Tuning a minibinder against a DUF6915 protein

The target was a DUF6915 domain-containing protein. Its binding site combined a glutamate-bearing helix with a neighbouring strand and a largely hydrophobic loop.

Target sequence: MSNSFYHAQSSARKWGGVPEDYIAIHEWIDASKAHFGDARHRALRHHTEGCWEAERVFGLTITVKKKRSGVEVRVPVREIAEQHVFEDLGYIPSLADWLRNMELKTWMGGKVKSTVSRADVLKGNSD

The starting minibinder, 64 residues long: DQILISLFPRGEGGAYYVLDAYYIRDSGSVYERSWRLERKDPRLPEKVLEKIREFLEEVRRLNQ

Here is the predicted structure of the unmutated complex.
């Protein structure tokens, strides 16, 4: 079982500092748990694209202080996020990898009708 | 200034690696390169080292 604090502890062991330096990033990656009752929640952020988005939310780097030396180091946010995904899945899928087996539905087709009727919807559903 | 190197399996089933290399200045600016490397390549260790050496030379030129 993974949780945000486990990942924050792991980050601190790898790059220094304390779990509190990292916890916001890991909680953000796992925030999708609020929407799903199983591991499929990870399809929302546990992928390459989610790791890139972490940079947009938290910046390119965070600064942590190494406990023993007191030296400040910068840690790439994308690396923190990628380590989280790797720890959960054993590899880093792309978003496309998650979606590959998603059932294709008519409404996903990207066509917008200016007027939509019940008959139009029923005609488009030819299963 | 810092250099960070990582290698993570990517793609469906972890079929390939991406080698990431970062040069991070104290200012917060980041110079980065990435390479895709085939997981089953028998020369993978040599190719990783070749890319790291190339990256370090790029960093050296940036500091001239």
């Amino acid at each position: 079982m993974s949780n945000s604090f486990y990942h924050a502890q792991s980050s601190a062991r790898k790059w220094g500092g304390v779990p509190e330096d990292y916890i916001a990033i890991h909680e953000w990656i796992d925030a999708s748990k609020a929407h799903f009752g199983d591991a499929r929640h990870r399809a929302l952020r546990h992928h390459t694209e989610g790791c890139w988005e972490a940079e947009r939310v938290f910046g390119l780097t965070i600064t942590v202080k190494k406990k023993r030396s007191g030296v400040e180091v910068r840690v790439p946010v994308r690396e923190i996020a990628e380590q989280h995904v790797f720890e959960d899945l054993g590899y880093i899928p792309s978003l496309a990898d998650w979606l590959r087996n998603m059932e294709l539905k008519t409404w996903m087709g990207g066509k917008v009708k200016s007027t939509v009727s019940r008959a139009d919807v029923l005609k488009g559903n030819s299963d | 200034d810092q250099i960070l190197i990582s290698l993570f399996p990517r793609g469906e089933g972890g079929a390939y690696y991406v080698l990431d290399a970062y040069y991070i200045r104290d200012s917060g600016s980041v110079y980065e390169r990435s390479w895709r490397l085939e997981r089953k390549d028998p020369r993978l260790p040599e190719k990783v080292l070749e890319k790291i050496r190339e990256f370090l030379e790029e960093v050296r030129r940036l500091n001239q």

The binder's first strand crossed the target's Glu79 and Glu82 and reached its Ile92, while the second lay beside the target's Pro76. Each design below changed the baseline, meaning the best binder so far. All structures and binding outcomes here were computed, not measured.

The first design changed phenylalanine 8 to glutamate, arginine 10 to glutamine and glycine 28 to alanine. Predicted binding was greatly reduced, with no reliable bound structure. Binder Phe8 and Arg10, both on the first strand, had contacted target Glu82, so adding an acid while removing a salt bridge probably created repulsion.

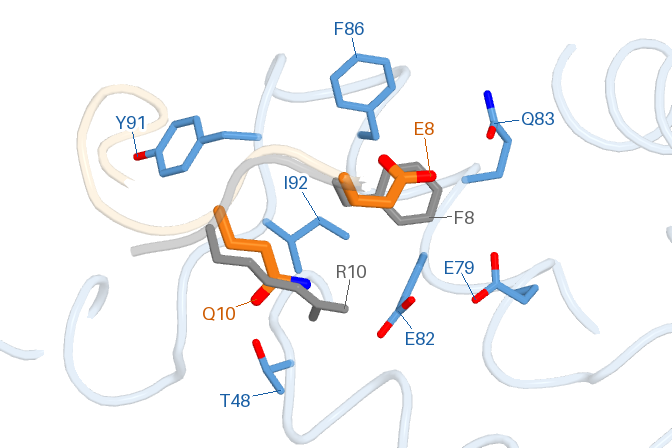
Phenylalanine 8 to glutamate and arginine 10 to glutamine, overlaid on the baseline near target Glu82 and Ile92, with old side chains gray, new ones orange and target residues blue. Dashes in these pictures mark polar contacts in a single prediction; the text goes by what most predictions agree on, which may be fewer bonds.

Next came glutamine 2 to aspartate, phenylalanine 8 to tyrosine and glycine 11 to arginine, together predicted to weaken binding sharply. The binder's placement became uncertain. Its loop residue Gly11 had shared a backbone hydrogen bond with target Ile92, which a less flexible residue might disturb, though any of the changes could be responsible.

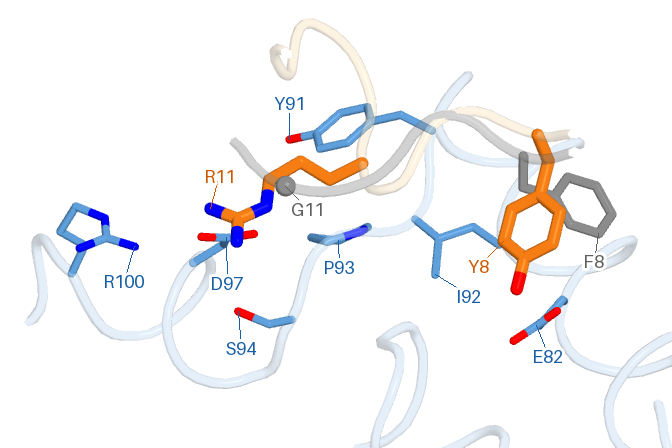
Phenylalanine 8 to tyrosine and glycine 11 to arginine, overlaid near target Glu82, Ile92 and Asp97.

Proline 9 to valine, alone, was predicted to be very harmful and gave no convincing complex. Binder Pro9 had rested against target Phe86 and Tyr91, its backbone hydrogen-bonded to target Ile92. Valine may fit that aromatic surface poorly.

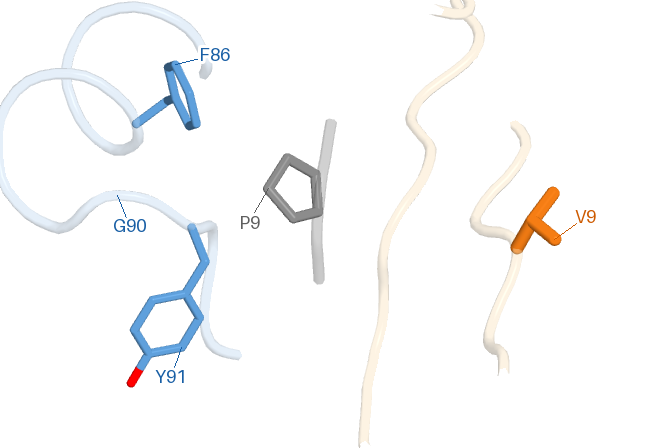
Proline 9 to valine, overlaid near target Phe86 and Tyr91.

Changing leucine 4 to glutamine, serine 6 to alanine and phenylalanine 8 to glutamine was expected to reduce affinity severely. No dependable arrangement emerged. The first strand gave up two hydrophobic side chains and the hydroxyl that had bonded to target Glu79, plausibly loosening its whole length.

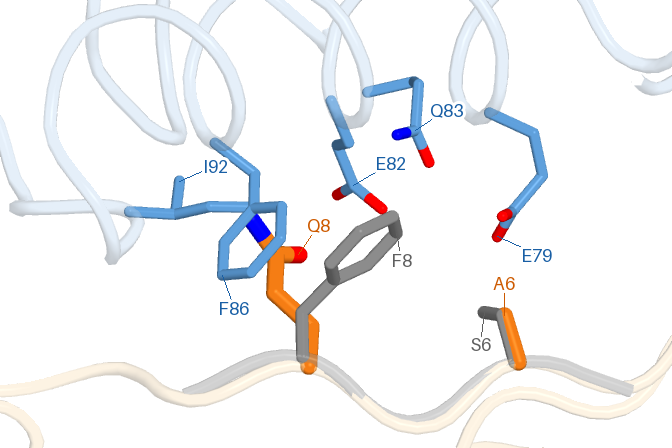
Phenylalanine 8 to glutamine and serine 6 to alanine, overlaid near target Glu79 and Phe86.

Phenylalanine 8 to arginine, proline 9 to isoleucine and glycine 13 to aspartate were predicted to destabilize the complex greatly. Both binder residues touching target Phe86 changed, as did a loop glycine grazing target Tyr91. Without a trustworthy structure, the cause stayed unclear.

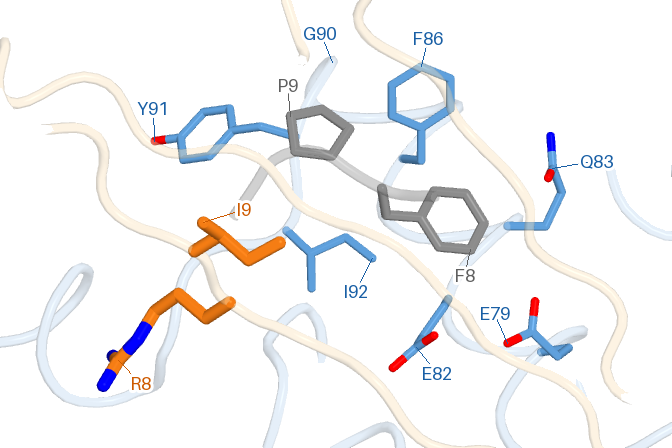
Phenylalanine 8 to arginine and proline 9 to isoleucine, overlaid near target Glu82 and Phe86.

With phenylalanine 8 to isoleucine and glutamate 12 to aspartate, predicted binding was reduced. The phenylalanine had touched target Glu82, Gln83, Phe86 and Ile92, whereas isoleucine reached only the last. Binder Asp12 kept the salt bridge to target Arg100, making lost packing the likelier cause.

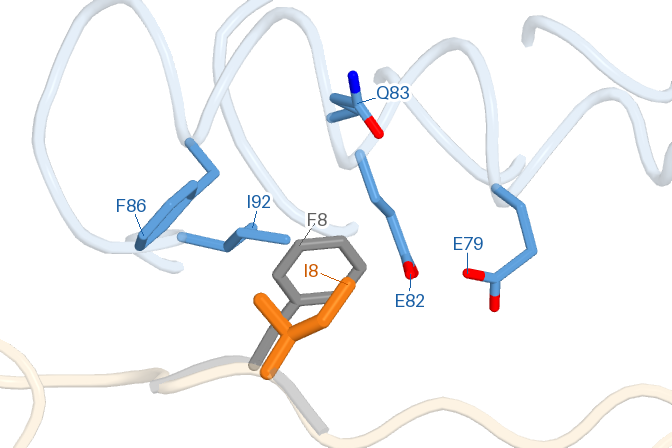
Phenylalanine 8 to isoleucine, beside target Gln83, Phe86 and Ile92.

Tyrosine 22 to glutamate, on the second strand, was predicted to weaken binding drastically and left the binder's position unresolved. The tyrosine had covered target Pro76 and hydrogen-bonded to target Arg78 and Glu79. Glutamate presumably lost that packing and repelled the nearby acid.

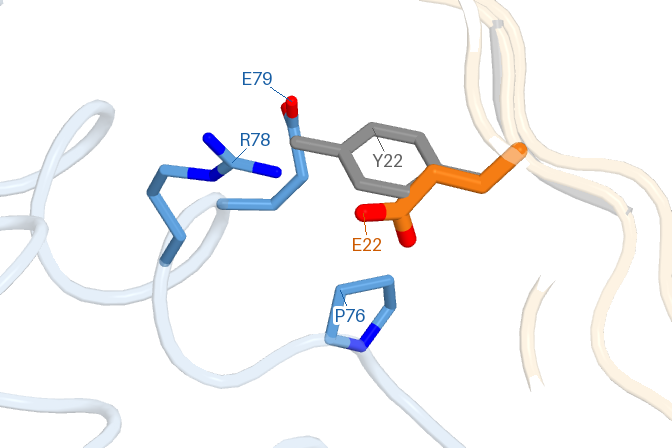
Tyrosine 22 to glutamate, overlaid near target Pro76, Arg78 and Glu79.

Another design combined phenylalanine 8 to arginine, proline 9 to isoleucine and arginine 10 to tyrosine, and was expected to reduce affinity. Binder Arg8 formed salt bridges with target Glu79 and Glu82, while binder Tyr10 touched target Thr48 and Ile92. The new arginine also approached the target's positive Lys14, but these mostly attractive contacts did not readily explain the loss.

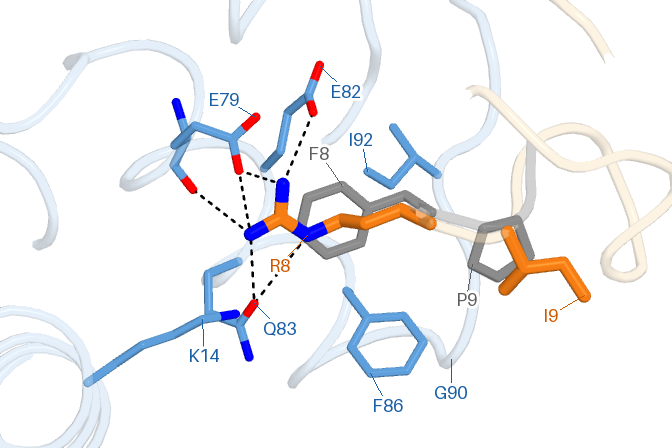
Phenylalanine 8 to arginine and proline 9 to isoleucine, beside target Lys14, Glu79 and Glu82.

Aspartate 20 to alanine, isoleucine 24 to phenylalanine and serine 27 to threonine were predicted to be very harmful, yielding no credible complex. Removing an acid near the target's glutamates looked benign, so the bulky ring may have fitted badly where binder Ile24 had met target Arg74 and Pro76.

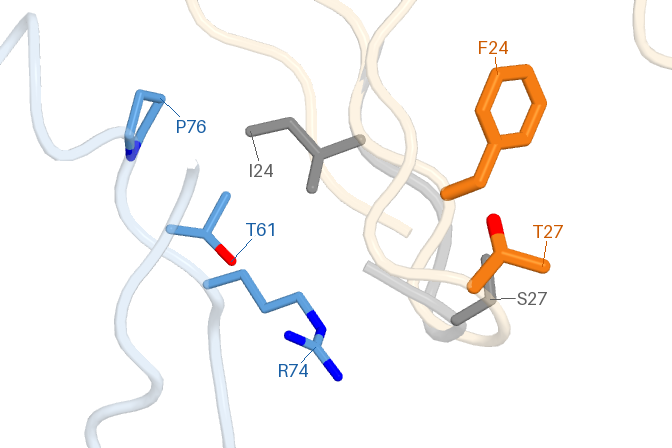
Isoleucine 24 to phenylalanine and serine 27 to threonine, overlaid near target Arg74 and Pro76.

Phenylalanine 8 to tryptophan, proline 9 to isoleucine and aspartate 20 to arginine were predicted to strengthen binding, and this design replaced the start as the baseline. Binder Trp8 kept the old packing and added hydrogen bonds to target Glu79 and Glu82, while Ile9 preserved the proline's contacts. On the second strand, Arg20 turned repulsion from those glutamates into salt bridges, a plausible contribution that was not isolated here.

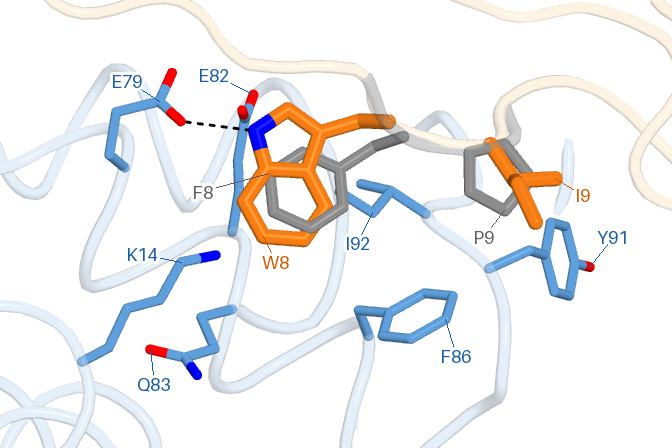
Phenylalanine 8 to tryptophan and proline 9 to isoleucine, beside target Glu79, Glu82 and Phe86.

Glutamine 2 to tyrosine left predicted binding essentially unchanged and was not kept. Contact with target Val73 disappeared, but both side chains touched target Arg74 and bonded to its backbone, suggesting some tolerance at this end of the strand.

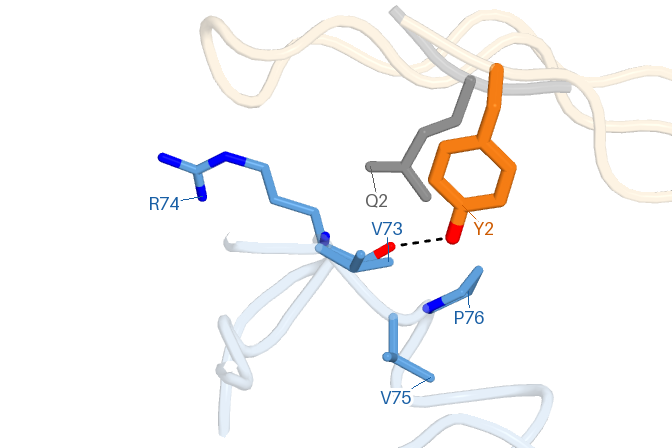
Glutamine 2 to tyrosine, beside target Val73 and Arg74.

Changing glutamine 2 to glycine, tryptophan 8 to tyrosine and arginine 20 to aspartate was expected to reduce affinity greatly. The binder could not be placed reliably. Renewed repulsion from target Glu79 and Glu82 probably compounded the loss of packing.

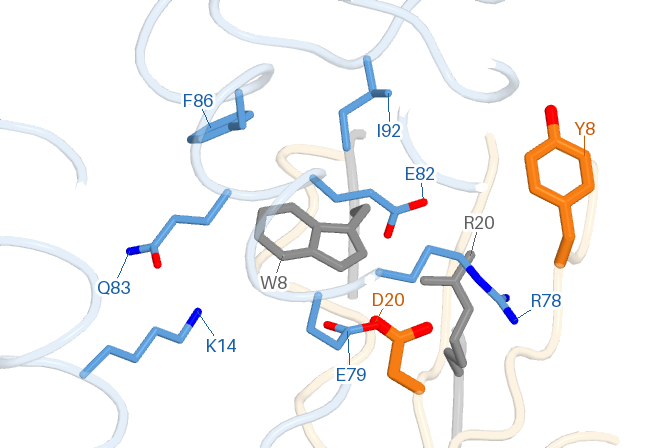
Tryptophan 8 to tyrosine and arginine 20 to aspartate, overlaid near target Glu79 and Glu82.

Arginine 20 to asparagine, by itself, was predicted to weaken binding. Asparagine still hydrogen-bonded to target Glu79 and Glu82 but could not form salt bridges, suggesting that the positive charge mattered in this baseline.

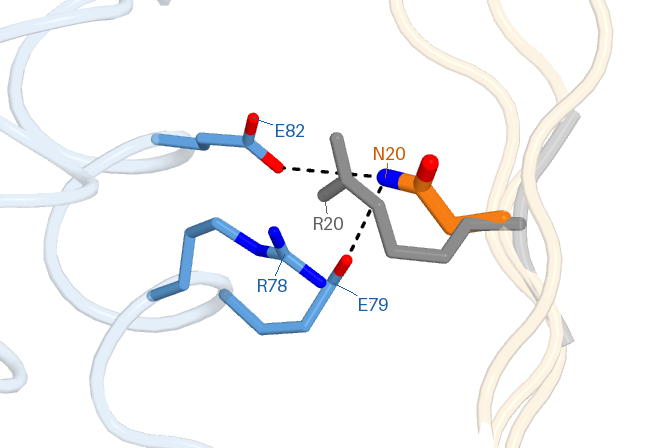
Arginine 20 to asparagine, beside target Arg78, Glu79 and Glu82.

After isoleucine 9 to valine, predicted binding was sharply reduced, with no well-defined complex. Valine is just one carbon smaller, yet it had now fared badly in place of both proline and isoleucine. Perhaps it lacked both proline's rigidity and isoleucine's reach toward target Phe86 and Tyr91.

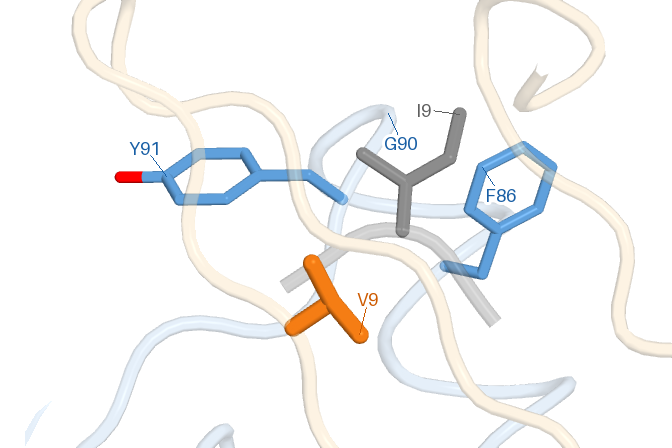
Isoleucine 9 to valine, overlaid near target Phe86 and Tyr91.

Tryptophan 8 to arginine with isoleucine 9 to proline was expected to enhance affinity, and both entered the baseline. Binder Arg8 gave up contact with target Phe86 but gained salt bridges to target Glu79 and Glu82 and a hydrogen bond to target Gln83. Proline matched isoleucine's contacts, so charge pairing was the visible gain, although a stiffer backbone may also have helped.

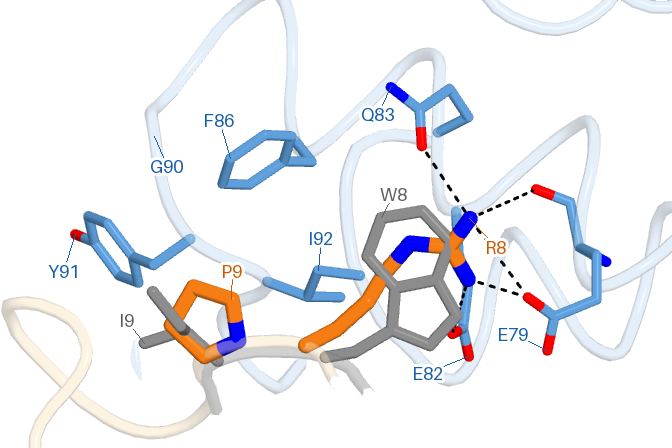
Tryptophan 8 to arginine and isoleucine 9 to proline, beside target Glu79, Glu82, Gln83 and Phe86.

Leucine 4 to glycine, arginine 8 to lysine and arginine 20 to aspartate were predicted to destabilize the complex. Lysine retained the salt bridges but lost target Gln83, glycine abandoned target Pro76 and Glu79, and aspartate again faced the acidic helix. Each could have contributed.

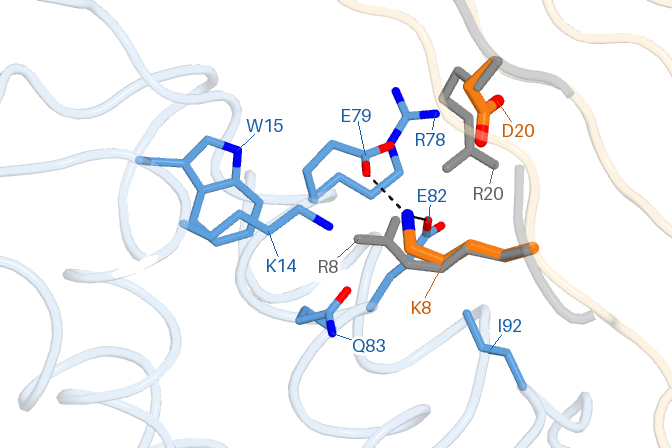
Arginine 8 to lysine and arginine 20 to aspartate, beside target Glu79, Glu82 and Gln83.

Leucine 4 to phenylalanine with arginine 20 to glutamate was predicted to be harmless but no improvement, so the baseline stood. Binder Glu20 faced the target's glutamates, while binder Phe4 spread across target Trp15, Arg74, Val75 and Pro76. The extra packing may have offset the charge penalty.

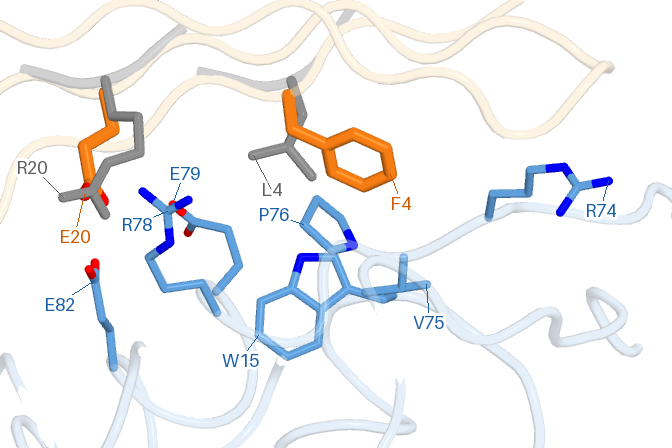
Leucine 4 to phenylalanine and arginine 20 to glutamate, beside target Trp15, Pro76, Glu79 and Glu82.

Leucine 4 to histidine, arginine 8 to serine and arginine 10 to tryptophan were predicted to weaken binding severely, leaving no clear binding mode. Stripping the first strand of its salt bridges to target Glu79 and Glu82 was a likely cause.

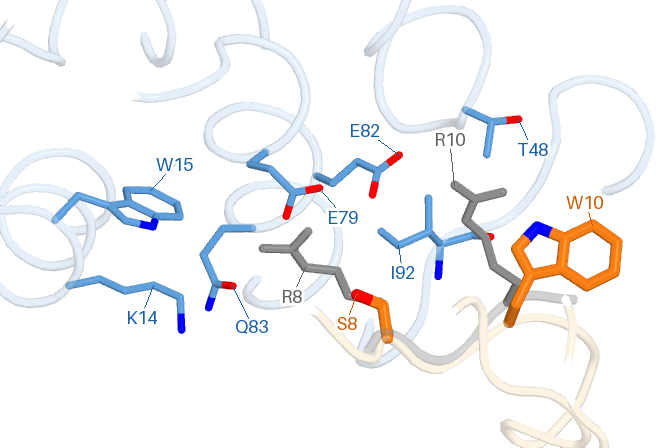
Arginine 8 to serine and arginine 10 to tryptophan, overlaid near target Thr48, Glu79 and Glu82.

Arginine 10 to tyrosine, alone, was predicted to be helpful and was kept. Tyrosine maintained contact with target Thr48 and Ile92, and exchanged the salt bridge to target Glu82 for packing and a hydrogen bond. With binder Arg8 and Arg20 already pairing with that glutamate, a ring may have been worth more than another charge.

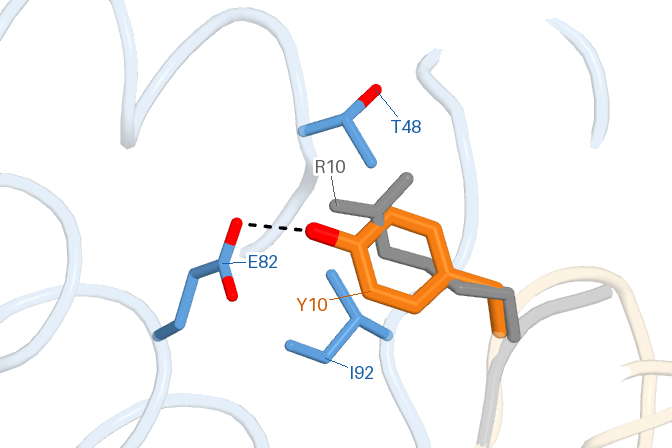
Arginine 10 to tyrosine, beside target Thr48, Glu82 and Ile92.

That last design was the best overall: DQILISLRPYGEGGAYYVLRAYYIRDSGSVYERSWRLERKDPRLPEKVLEKIREFLEEVRRLNQ

It differed from the start by Arg8, Tyr10 and Arg20, with greatly improved predicted binding and a confidently modelled interface. Context mattered, since the binder's Arg8 and Tyr10 had earlier been predicted to be harmful in combination with Ile9 and Asp20.

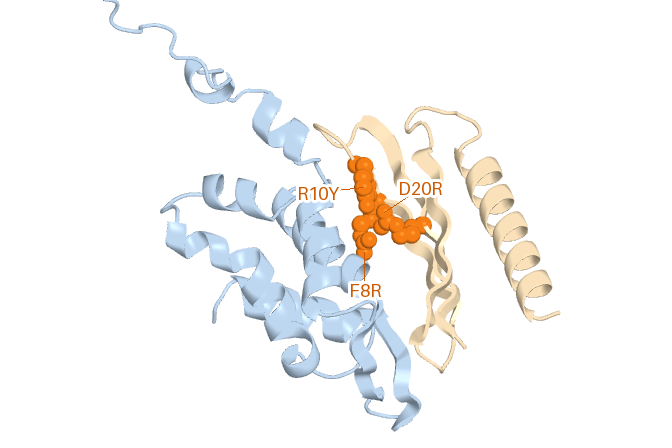
The final complex, with the target pale blue, the binder pale orange and side chains that differ from the start as orange spheres.

For this target, the predictions favored arginines at binder positions 8 and 20 to meet target Glu79 and Glu82. They favored proline at position 9 against target Phe86 and Tyr91, with isoleucine workable in one setting, and tyrosine at 10 once both arginines were present. The binder's Tyr22 and hydrophobic side chains at 4 and 24 covered target Pro76, while its backbone at 9 and 11 paired with target Ile92. The predictions disfavored valine at 9, glutamate at 22 and designs with small or acidic residues at 8. An acid at 20 also looked costly unless packing elsewhere made up for it.